# Side-chain edits in a helical minibinder for elongation factor P-like protein

A tyrosine in a loop, next to a patch of β-strand, is the landmark of this site on the target, elongation factor P-like protein. Facing it is a 66-residue helical minibinder. All structures and binding outcomes here are computed, and none has been measured.

Target sequence: MPKASELKKGHVVEINGTLYVVQKIDVHSPSSRGAQTLYKVRFNQVPHGGKYEETFIGTDMIKQASLERRLVSYLYREDDLLTFMDQEDYSQYSLNEATITDEIDFISDGMTGILVLLVDGNPIGIELPNTVVMDVVECMPGMQSASATGRTKPAKCSNGYELQVPEYTKEGDKIKVNTETGKFISRA

Starting binder: SDAQRVINKLDFIRDALAEIEKLARRIARDGDTPQSRRDARMINNLLQLITEFLKVITRLIRRMMQ

Structure prediction before any mutation:
Amino acid sequence: MPKASELKKGHVVEINGTLYVVQKIDVHSPSSRGAQTLYKVRFNQVPHGGKYEETFIGTDMIKQASLERRLVSYLYREDDLLTFMDQEDYSQYSLNEATITDEIDFISDGMTGILVLLVDGNPIGIELPNTVVMDVVECMPGMQSASATGRTKPAKCSNGYELQVPEYTKEGDKIKVNTETGKFISRA
Amino acid sequence: SDAQRVINKLDFIRDALAEIEKLARRIARDGDTPQSRRDARMINNLLQLITEFLKVITRLIRRMMQ
């Protein structure tokens, strides 16, 4: 169990049952005799969460957690439970939809390149690639003059995700989508 | 379509069975080792997935017969 003075950016810790990753550490060494060095640590909650900040003295004991990232593919969904397969050992990991609300719009059948976050062997979330390729199954035919004006139109992808695409986009096209913003990037 | 979903799951099952055969041959060749015990767990994981996909395939075919 490391001391606060031993924390580094990227360490994962447990505080009051909640998991955090260390983002930044500000060290304050007071000039007063007898004053202890203070460690102002900024965290983000794992896997997705708000910022958390706490100031420690160097001898404060902090529980460290083991975080592992595993490459998985998406298998199927049953109600609100999504199941993924580990690409190395074929283990299955299941996550509730509520845990992956930000990611679920970009997941499609058979998708690879997904990382499952395991804390002490338990799945707690996923990380998507920055870009995913999606199949357009529905969009209106574009007009040539509309393309010249930079207009966009709604499109529906095979997994049900809807987004604005350029007027030149056609049904059957593959498109690249930014998983952070949800927006069209380019043709694939 | 339901038919394309069945085909995709059958393709997965075929690939999984090929991997199971490879793992089983490795276990038979090497005997009881730490790797062989990992291989056996991998086989069990693949068998569980095949079983789930067969259930889904059966449901899809029953729906198509309506």
């Amino acid at each position: 169990m490391p001391k606060a003075s031993e924390l580094k950016k990227g360490h994962v810790v447990e505080i009051n049952g909640t998991l955090y990753v260390v983002q930044k550490i500000d060290v304050h060494s007071p000039s007063s005799r007898g004053a202890q060095t203070l460690y102002k640590v900024r965290f983000n909650q794992v896997p997705h969460g708000g910022k958390y900040e706490e100031t420690f003295i160097g001898t404060d004991m902090i529980k460290q957690a083991s975080l592992e990232r595993r490459l998985v593919s998406y298998l199927y969904r049953e109600d609100d439970l999504l199941t993924f397969m580990d690409q190395e050992d074929y283990s299955q990991y299941s996550l509730n939809e509520a845990t992956i609300t930000d990611e679920i719009d970009f997941i499609s059948d058979g998708m690879t390149g997904i990382l499952v976050l395991l804390v002490d062997g338990n799945p707690i979330g996923i990380e998507l690639p920055n870009t995913v390729v999606m199949d357009v199954v529905e969009c209106m035919p574009g007009m040539q003059s509309a393309s010249a004006t930079g207009r966009t139109k709604p499109a529906k992808c095979s997994n049900g995700y809807e987004l604005q695409v350029p007027e030149y986009t056609k049904e059957g096209d593959k498109i690249k989508v930014n998983t952070e913003t949800g927006k069209f990037i380019s043709r694939a | 379509s339901d038919a394309q979903r069945v085909i995709n799951k059958l393709d997965f099952i075929r690939d999984a069975l090929a991997e199971i055969e490879k793992l089983a041959r490795r276990i038979a060749r090497d005997g009881d080792t730490p790797q062989s015990r990992r291989d056996a767990r991998m086989i069990n994981n693949l068998l569980q997935l095949i079983t789930e996909f067969l259930k889904v395939i059966t449901r899809l075919i029953r729906r198509m017969m309506q």

That tyrosine is target Tyr90. Binder Glu19, on helix 1, hydrogen-bonds to it, while Met42, Asn45 and Leu46 on helix 2 gather around it. Farther along, binder Phe12, Leu49 and Phe53 cover a strand surface formed by target Leu75, Tyr76, Met85 and Gln92. Each mutant is made from the best design so far and compared with it.

## L49Y

Binder Leu49, on helix 2, rests against target Leu75, Met85 and Gln92. The L49Y mutant is predicted to be affinity-enhancing, and the edit is carried forward. Tyrosine keeps those contacts, reaches target Tyr90, and hydrogen-bonds to the backbone of Tyr90, Ser91 and Gln92. Better filling of the space and the added polar contacts may both contribute.

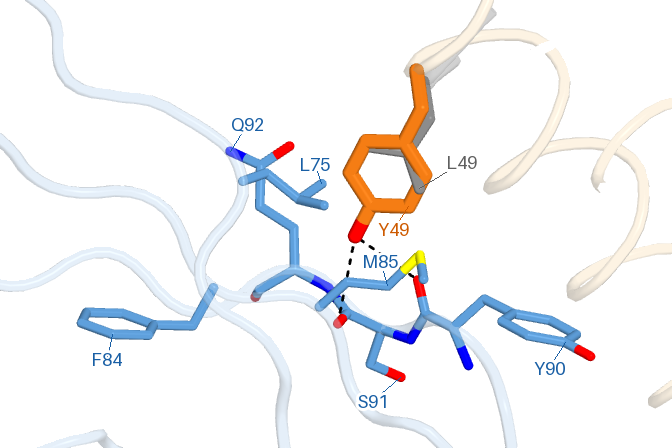
L49Y, with the old side chain in gray, the new one in orange, and target residues including Met85, Tyr90 and Gln92 in blue. Here and below, any dashes link polar atoms that lie close in one sampled model; the description keeps to bonds found in a majority of the models.

## Y49R and E52L

Binder Tyr49, with its backbone hydrogen bonds, becomes arginine, while Glu52, which lies against target Tyr76 near the like-charged Glu78, becomes leucine. With both in place, predicted binding is far weaker than for the best design so far. The binder cannot be placed reliably. Burying a charge beside target Leu75 and Met85 is a plausible cost, but the two edits cannot be separated.

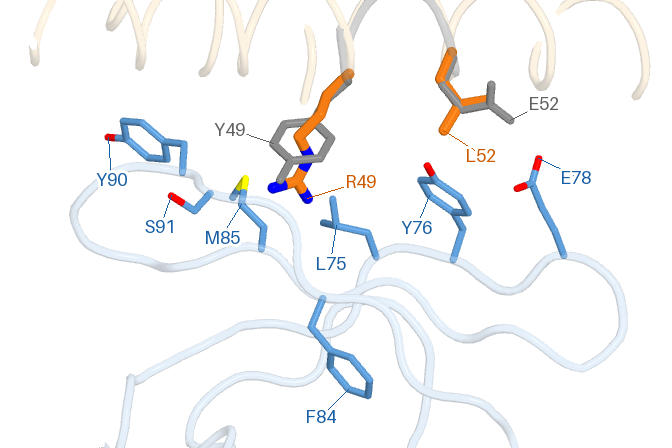
Y49R and E52L laid onto the earlier pose, near target Leu75, Tyr76, Glu78 and Met85.

## V56I

Binder Val56, on helix 2, makes no consistent contact with the target. The computed effect of V56I is favorable for binding, so it is kept alongside Tyr49. Isoleucine now touches target Tyr76, and its extra carbon probably extends the hydrophobic contact along the helix.

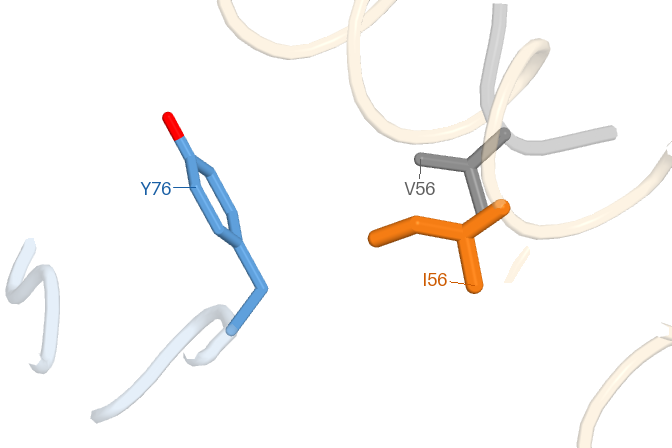
V56I beside target Tyr76.

## F53M

Binder Phe53, on helix 2, lies against target Leu75 and Tyr76. Where F53M is made, predicted affinity falls steeply. Methionine keeps Tyr76 but lets go of Leu75. Binder Phe12 also loses target Leu75 and Met85, and binder Asn45 loses a hydrogen bond to the Tyr90 backbone. The broad, rigid ring apparently helps seat both helices.

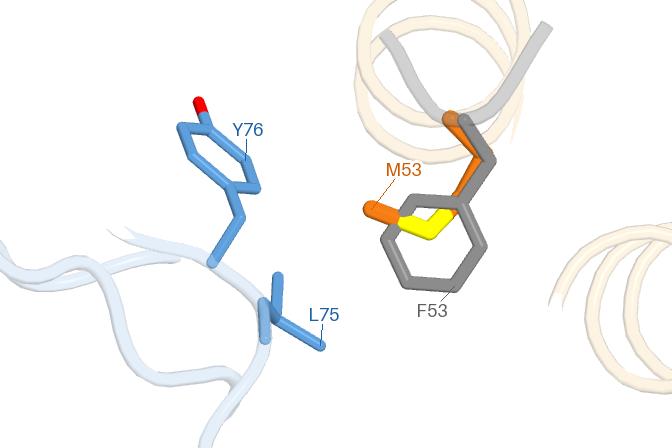
F53M with target Leu75 and Tyr76.

## N45Q

In the best design so far, binder Asn45 touches target Tyr90 and hydrogen-bonds to its backbone. If the binder undergoes N45Q, the complex is expected to form much less readily. No dependable arrangement emerges. Since glutamine offers the same amide one carbon farther out, the likely problem is length so close to the target's loop.

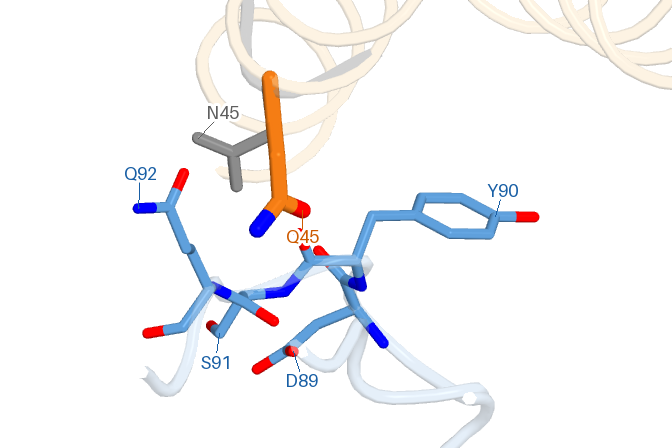
N45Q superimposed on the earlier pose, with target Asp89, Tyr90, Ser91 and Gln92.

## E19I

Binder Glu19 reaches from helix 1 to lean on target Tyr90 and hydrogen-bond with it. The predicted effect of E19I is strongly unfavorable, and the binder's position becomes uncertain. An isoleucine side chain cannot form that hydrogen bond, which may explain the loss.

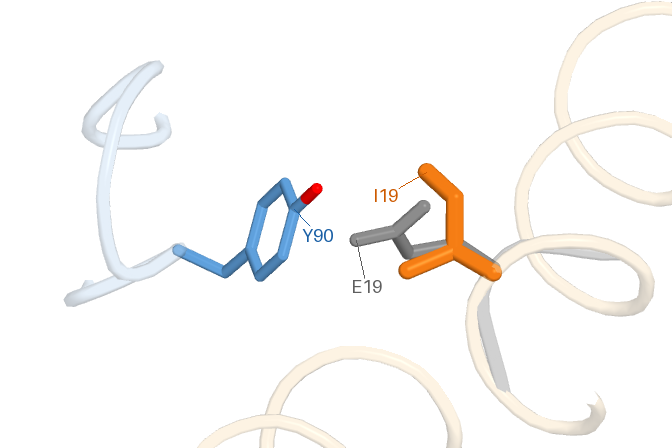
E19I laid onto the earlier pose beside target Tyr90.

## R5N and Y49I

Binder Arg5, on helix 1, only grazes target Asp109, while binder Tyr49 contacts target Leu75, Met85 and the stretch from Tyr90 to Gln92. The mutant combining R5N and Y49I is predicted to enhance affinity, and both edits join Ile56 in the best design so far.

Asn5 stays marginal. Ile49 touches Leu75, Met85 and Gln92 without tyrosine's hydrogen bonds, so those appear dispensable. Binder Gln48 gains a hydrogen bond to target Gln92, and binder Asn45 loses its bond to the Tyr90 backbone. Position 49 is the more central, but neither edit can be credited alone.

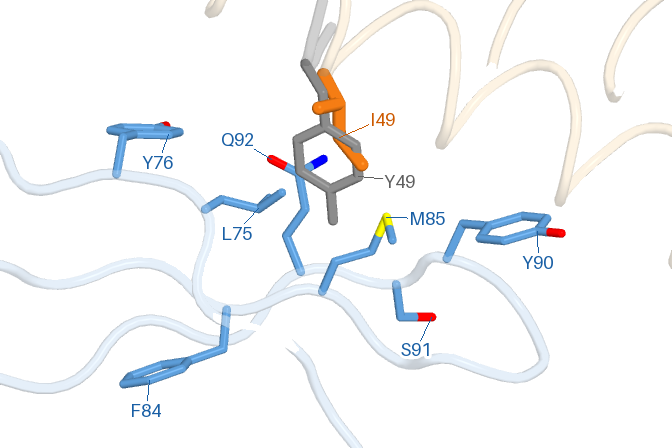
Y49I among target residues including Leu75, Met85, Tyr90 and Gln92.

## N5T

Binder Asn5 sits at the rim, just brushing target Asp109. With N5T in place, modelled binding is about the same, and asparagine stays. Threonine makes similarly faint contact. Binder Lys9 picks up a hydrogen bond to the backbone of target Leu75, with no evident benefit.

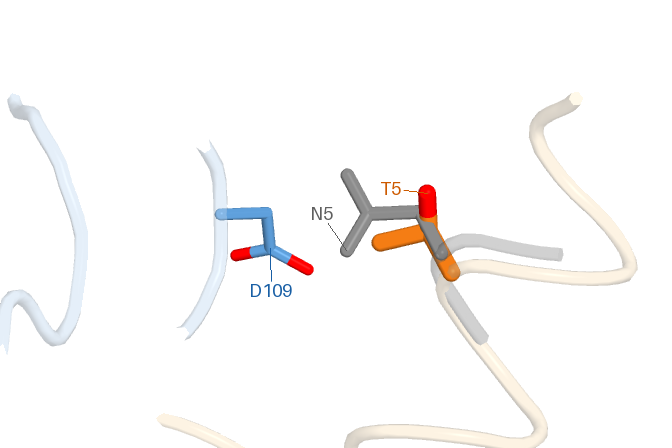
N5T near target Asp109.

## I49L

Binder Ile49 nestles against target Leu75, Met85 and Gln92. I49L, which restores the starting residue, is computed to be unfavorable for binding, so isoleucine remains. Leucine touches the same residues, leaving the difference unexplained by contacts. Isoleucine's branch near the backbone may simply fit this surface better.

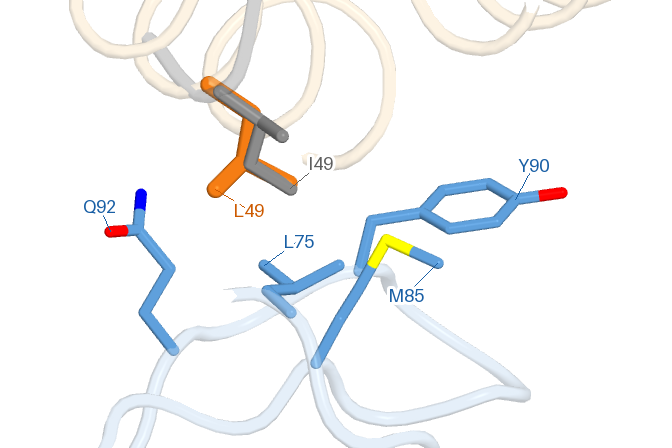
I49L with target Leu75, Met85, Tyr90 and Gln92.

## N45M

Binder Asn45 now hydrogen-bonds to the backbone of target Asp89 while still touching Tyr90. Where N45M is made, expected affinity drops sharply, and the model gives no trustworthy placement. Methionine lacks the amide and, like glutamine, is longer than asparagine. Together these mutants suggest that the loop suits a short polar side chain.

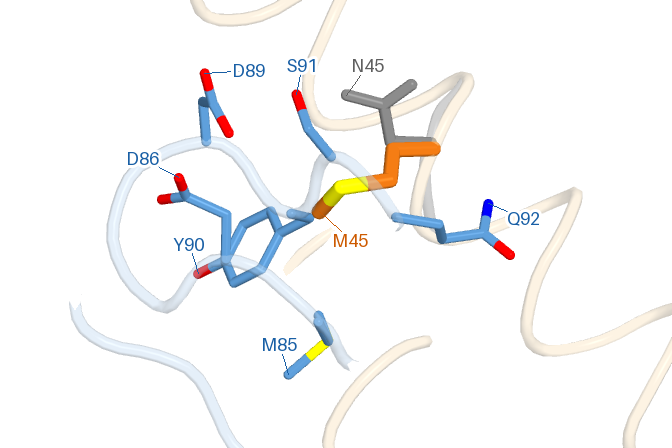
N45M overlaid on the earlier pose, near target Asp89, Tyr90 and Ser91.

## N5G

This edit removes the side chain of binder Asn5, which skims target Asp109. With N5G, the complex is predicted to form about as readily, and the best design so far is unchanged. Glycine has no persistent target contact, suggesting that asparagine's light touch contributes little.

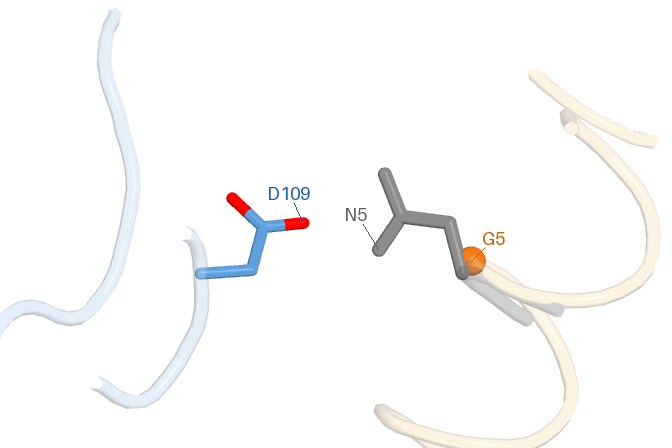
N5G near target Asp109.

## E19W and E52W

Tryptophan replaces both binder Glu19, the hydrogen-bond partner of target Tyr90, and binder Glu52, which meets target Tyr76 near Glu78. The pair's computed effect on binding is heavily unfavorable. The resulting geometry is too uncertain to read contacts from. Losing the bond to Tyr90 would fit the E19I result, though bulk at either position could also matter.

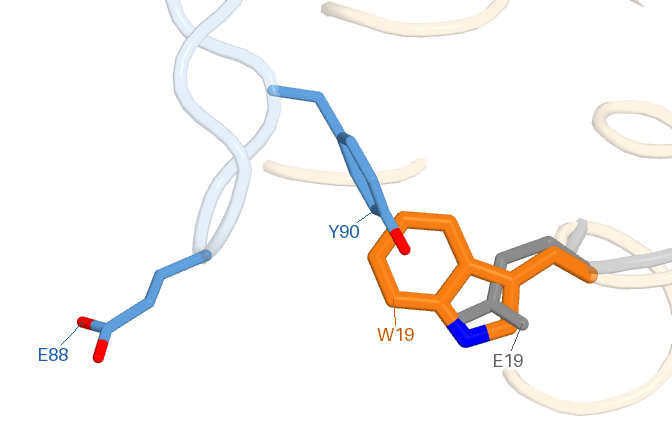
E19W laid onto the earlier pose, with target Glu88 and Tyr90.

## E19Y and R59H

Binder Glu19, bonded to target Tyr90, becomes tyrosine, and binder Arg59, which scarcely reaches target Glu78 from helix 2, becomes histidine. This mutant is predicted to be strongly affinity-reducing, with no well-defined complex. Tyrosine can hydrogen-bond, but its large neutral ring may be a poor substitute for a carboxylate. A contribution from R59H cannot be excluded.

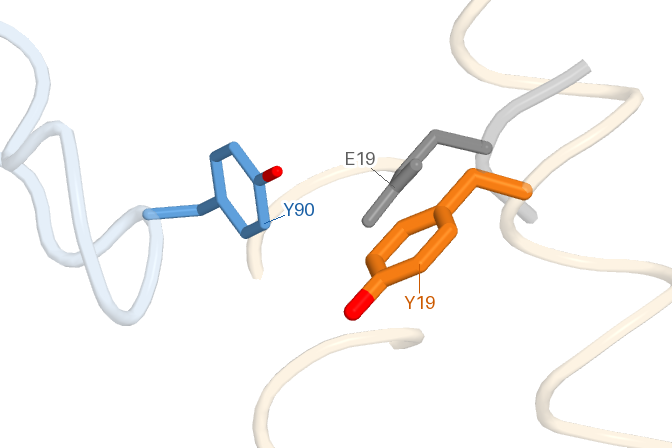
E19Y beside target Tyr90.

## E19L

Here binder Glu19, in contact with target Tyr90, is exchanged for the similarly sized leucine. With E19L in place, predicted binding is far weaker than for the best design so far, and the docking is unresolved. Leucine suits helices well, so the earlier isoleucine result is unlikely to reflect branching alone. Every replacement tried here removes the carboxylate, the likeliest common cause.

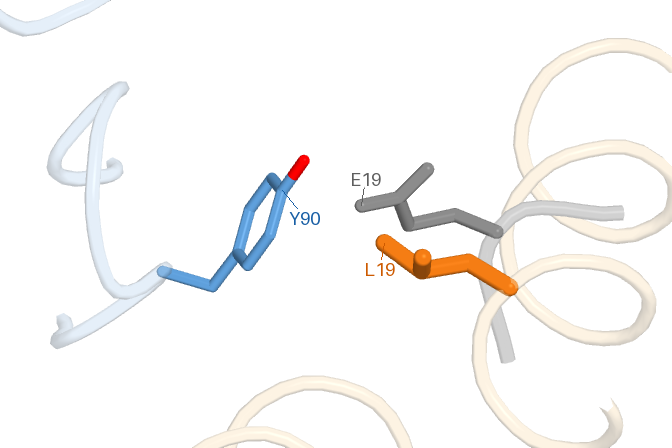
E19L beside target Tyr90.

## Q48T and I56W

On helix 2, binder Gln48 hydrogen-bonds to target Gln92, and binder Ile56 rests on target Tyr76. The modelled effect of Q48T with I56W is very unfavorable for binding. Threonine hardly reaches Gln92, and tryptophan finds no stable target contact. Binder Glu52 is no longer close to target Glu78, but any relief of repulsion seems insufficient. Either lost contact, or both, could be responsible.

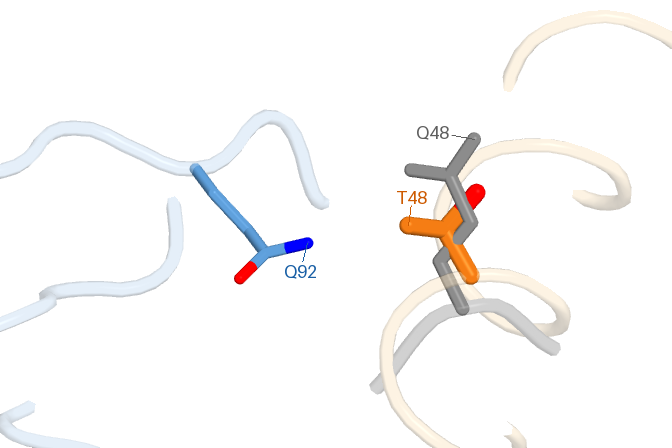
Q48T beside target Gln92.

## R5N, L49I and V56I together

The best design overall carries R5N, L49I and V56I. It is predicted to bind far better than the start, and its interface is modelled with confidence.

Final binder: SDAQNVINKLDFIRDALAEIEKLARRIARDGDTPQSRRDARMINNLLQIITEFLKIITRLIRRMMQ

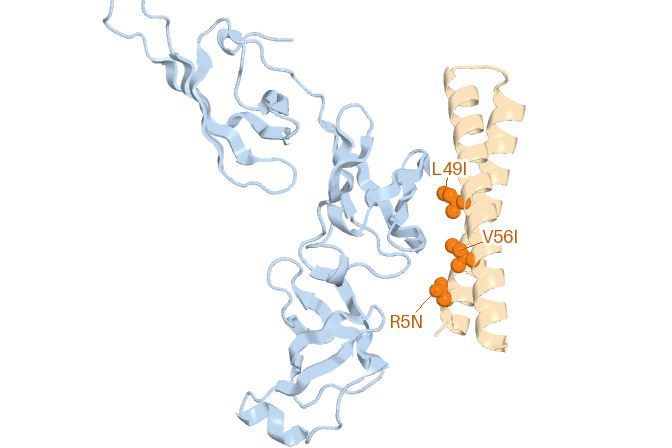
The whole final complex, with the target in pale blue, the binder in pale orange, and the changed side chains Asn5, Ile49 and Ile56 as orange spheres.

## What this target wants from a binder

Around target Tyr90, the predictions favor precise polar partners: a glutamate at binder position 19 to bond with the tyrosine, and a short asparagine at 45 to meet the loop backbone. Binder Met42 and Leu46 pack alongside, although neither is varied here.

Over target Leu75, Tyr76 and Met85, they favor closely fitted hydrophobic side chains: phenylalanine at binder position 53 and isoleucine at 49 and 56, next to Phe12. Tyrosine at 49 also ranks above leucine. At the edges, binder Gln48 hydrogen-bonds to target Gln92 and binder Lys9 forms a salt bridge with target Asp109, though neither contribution is isolated. Position 5 accepts asparagine, threonine or glycine about equally.

The predictions argue against hydrophobic or aromatic replacements at 19, longer side chains at 45, and trading the ring at 53 for flexible methionine. Arginine at 49 and tryptophan at 56 also look worth avoiding, with the caution that each appears only alongside another edit.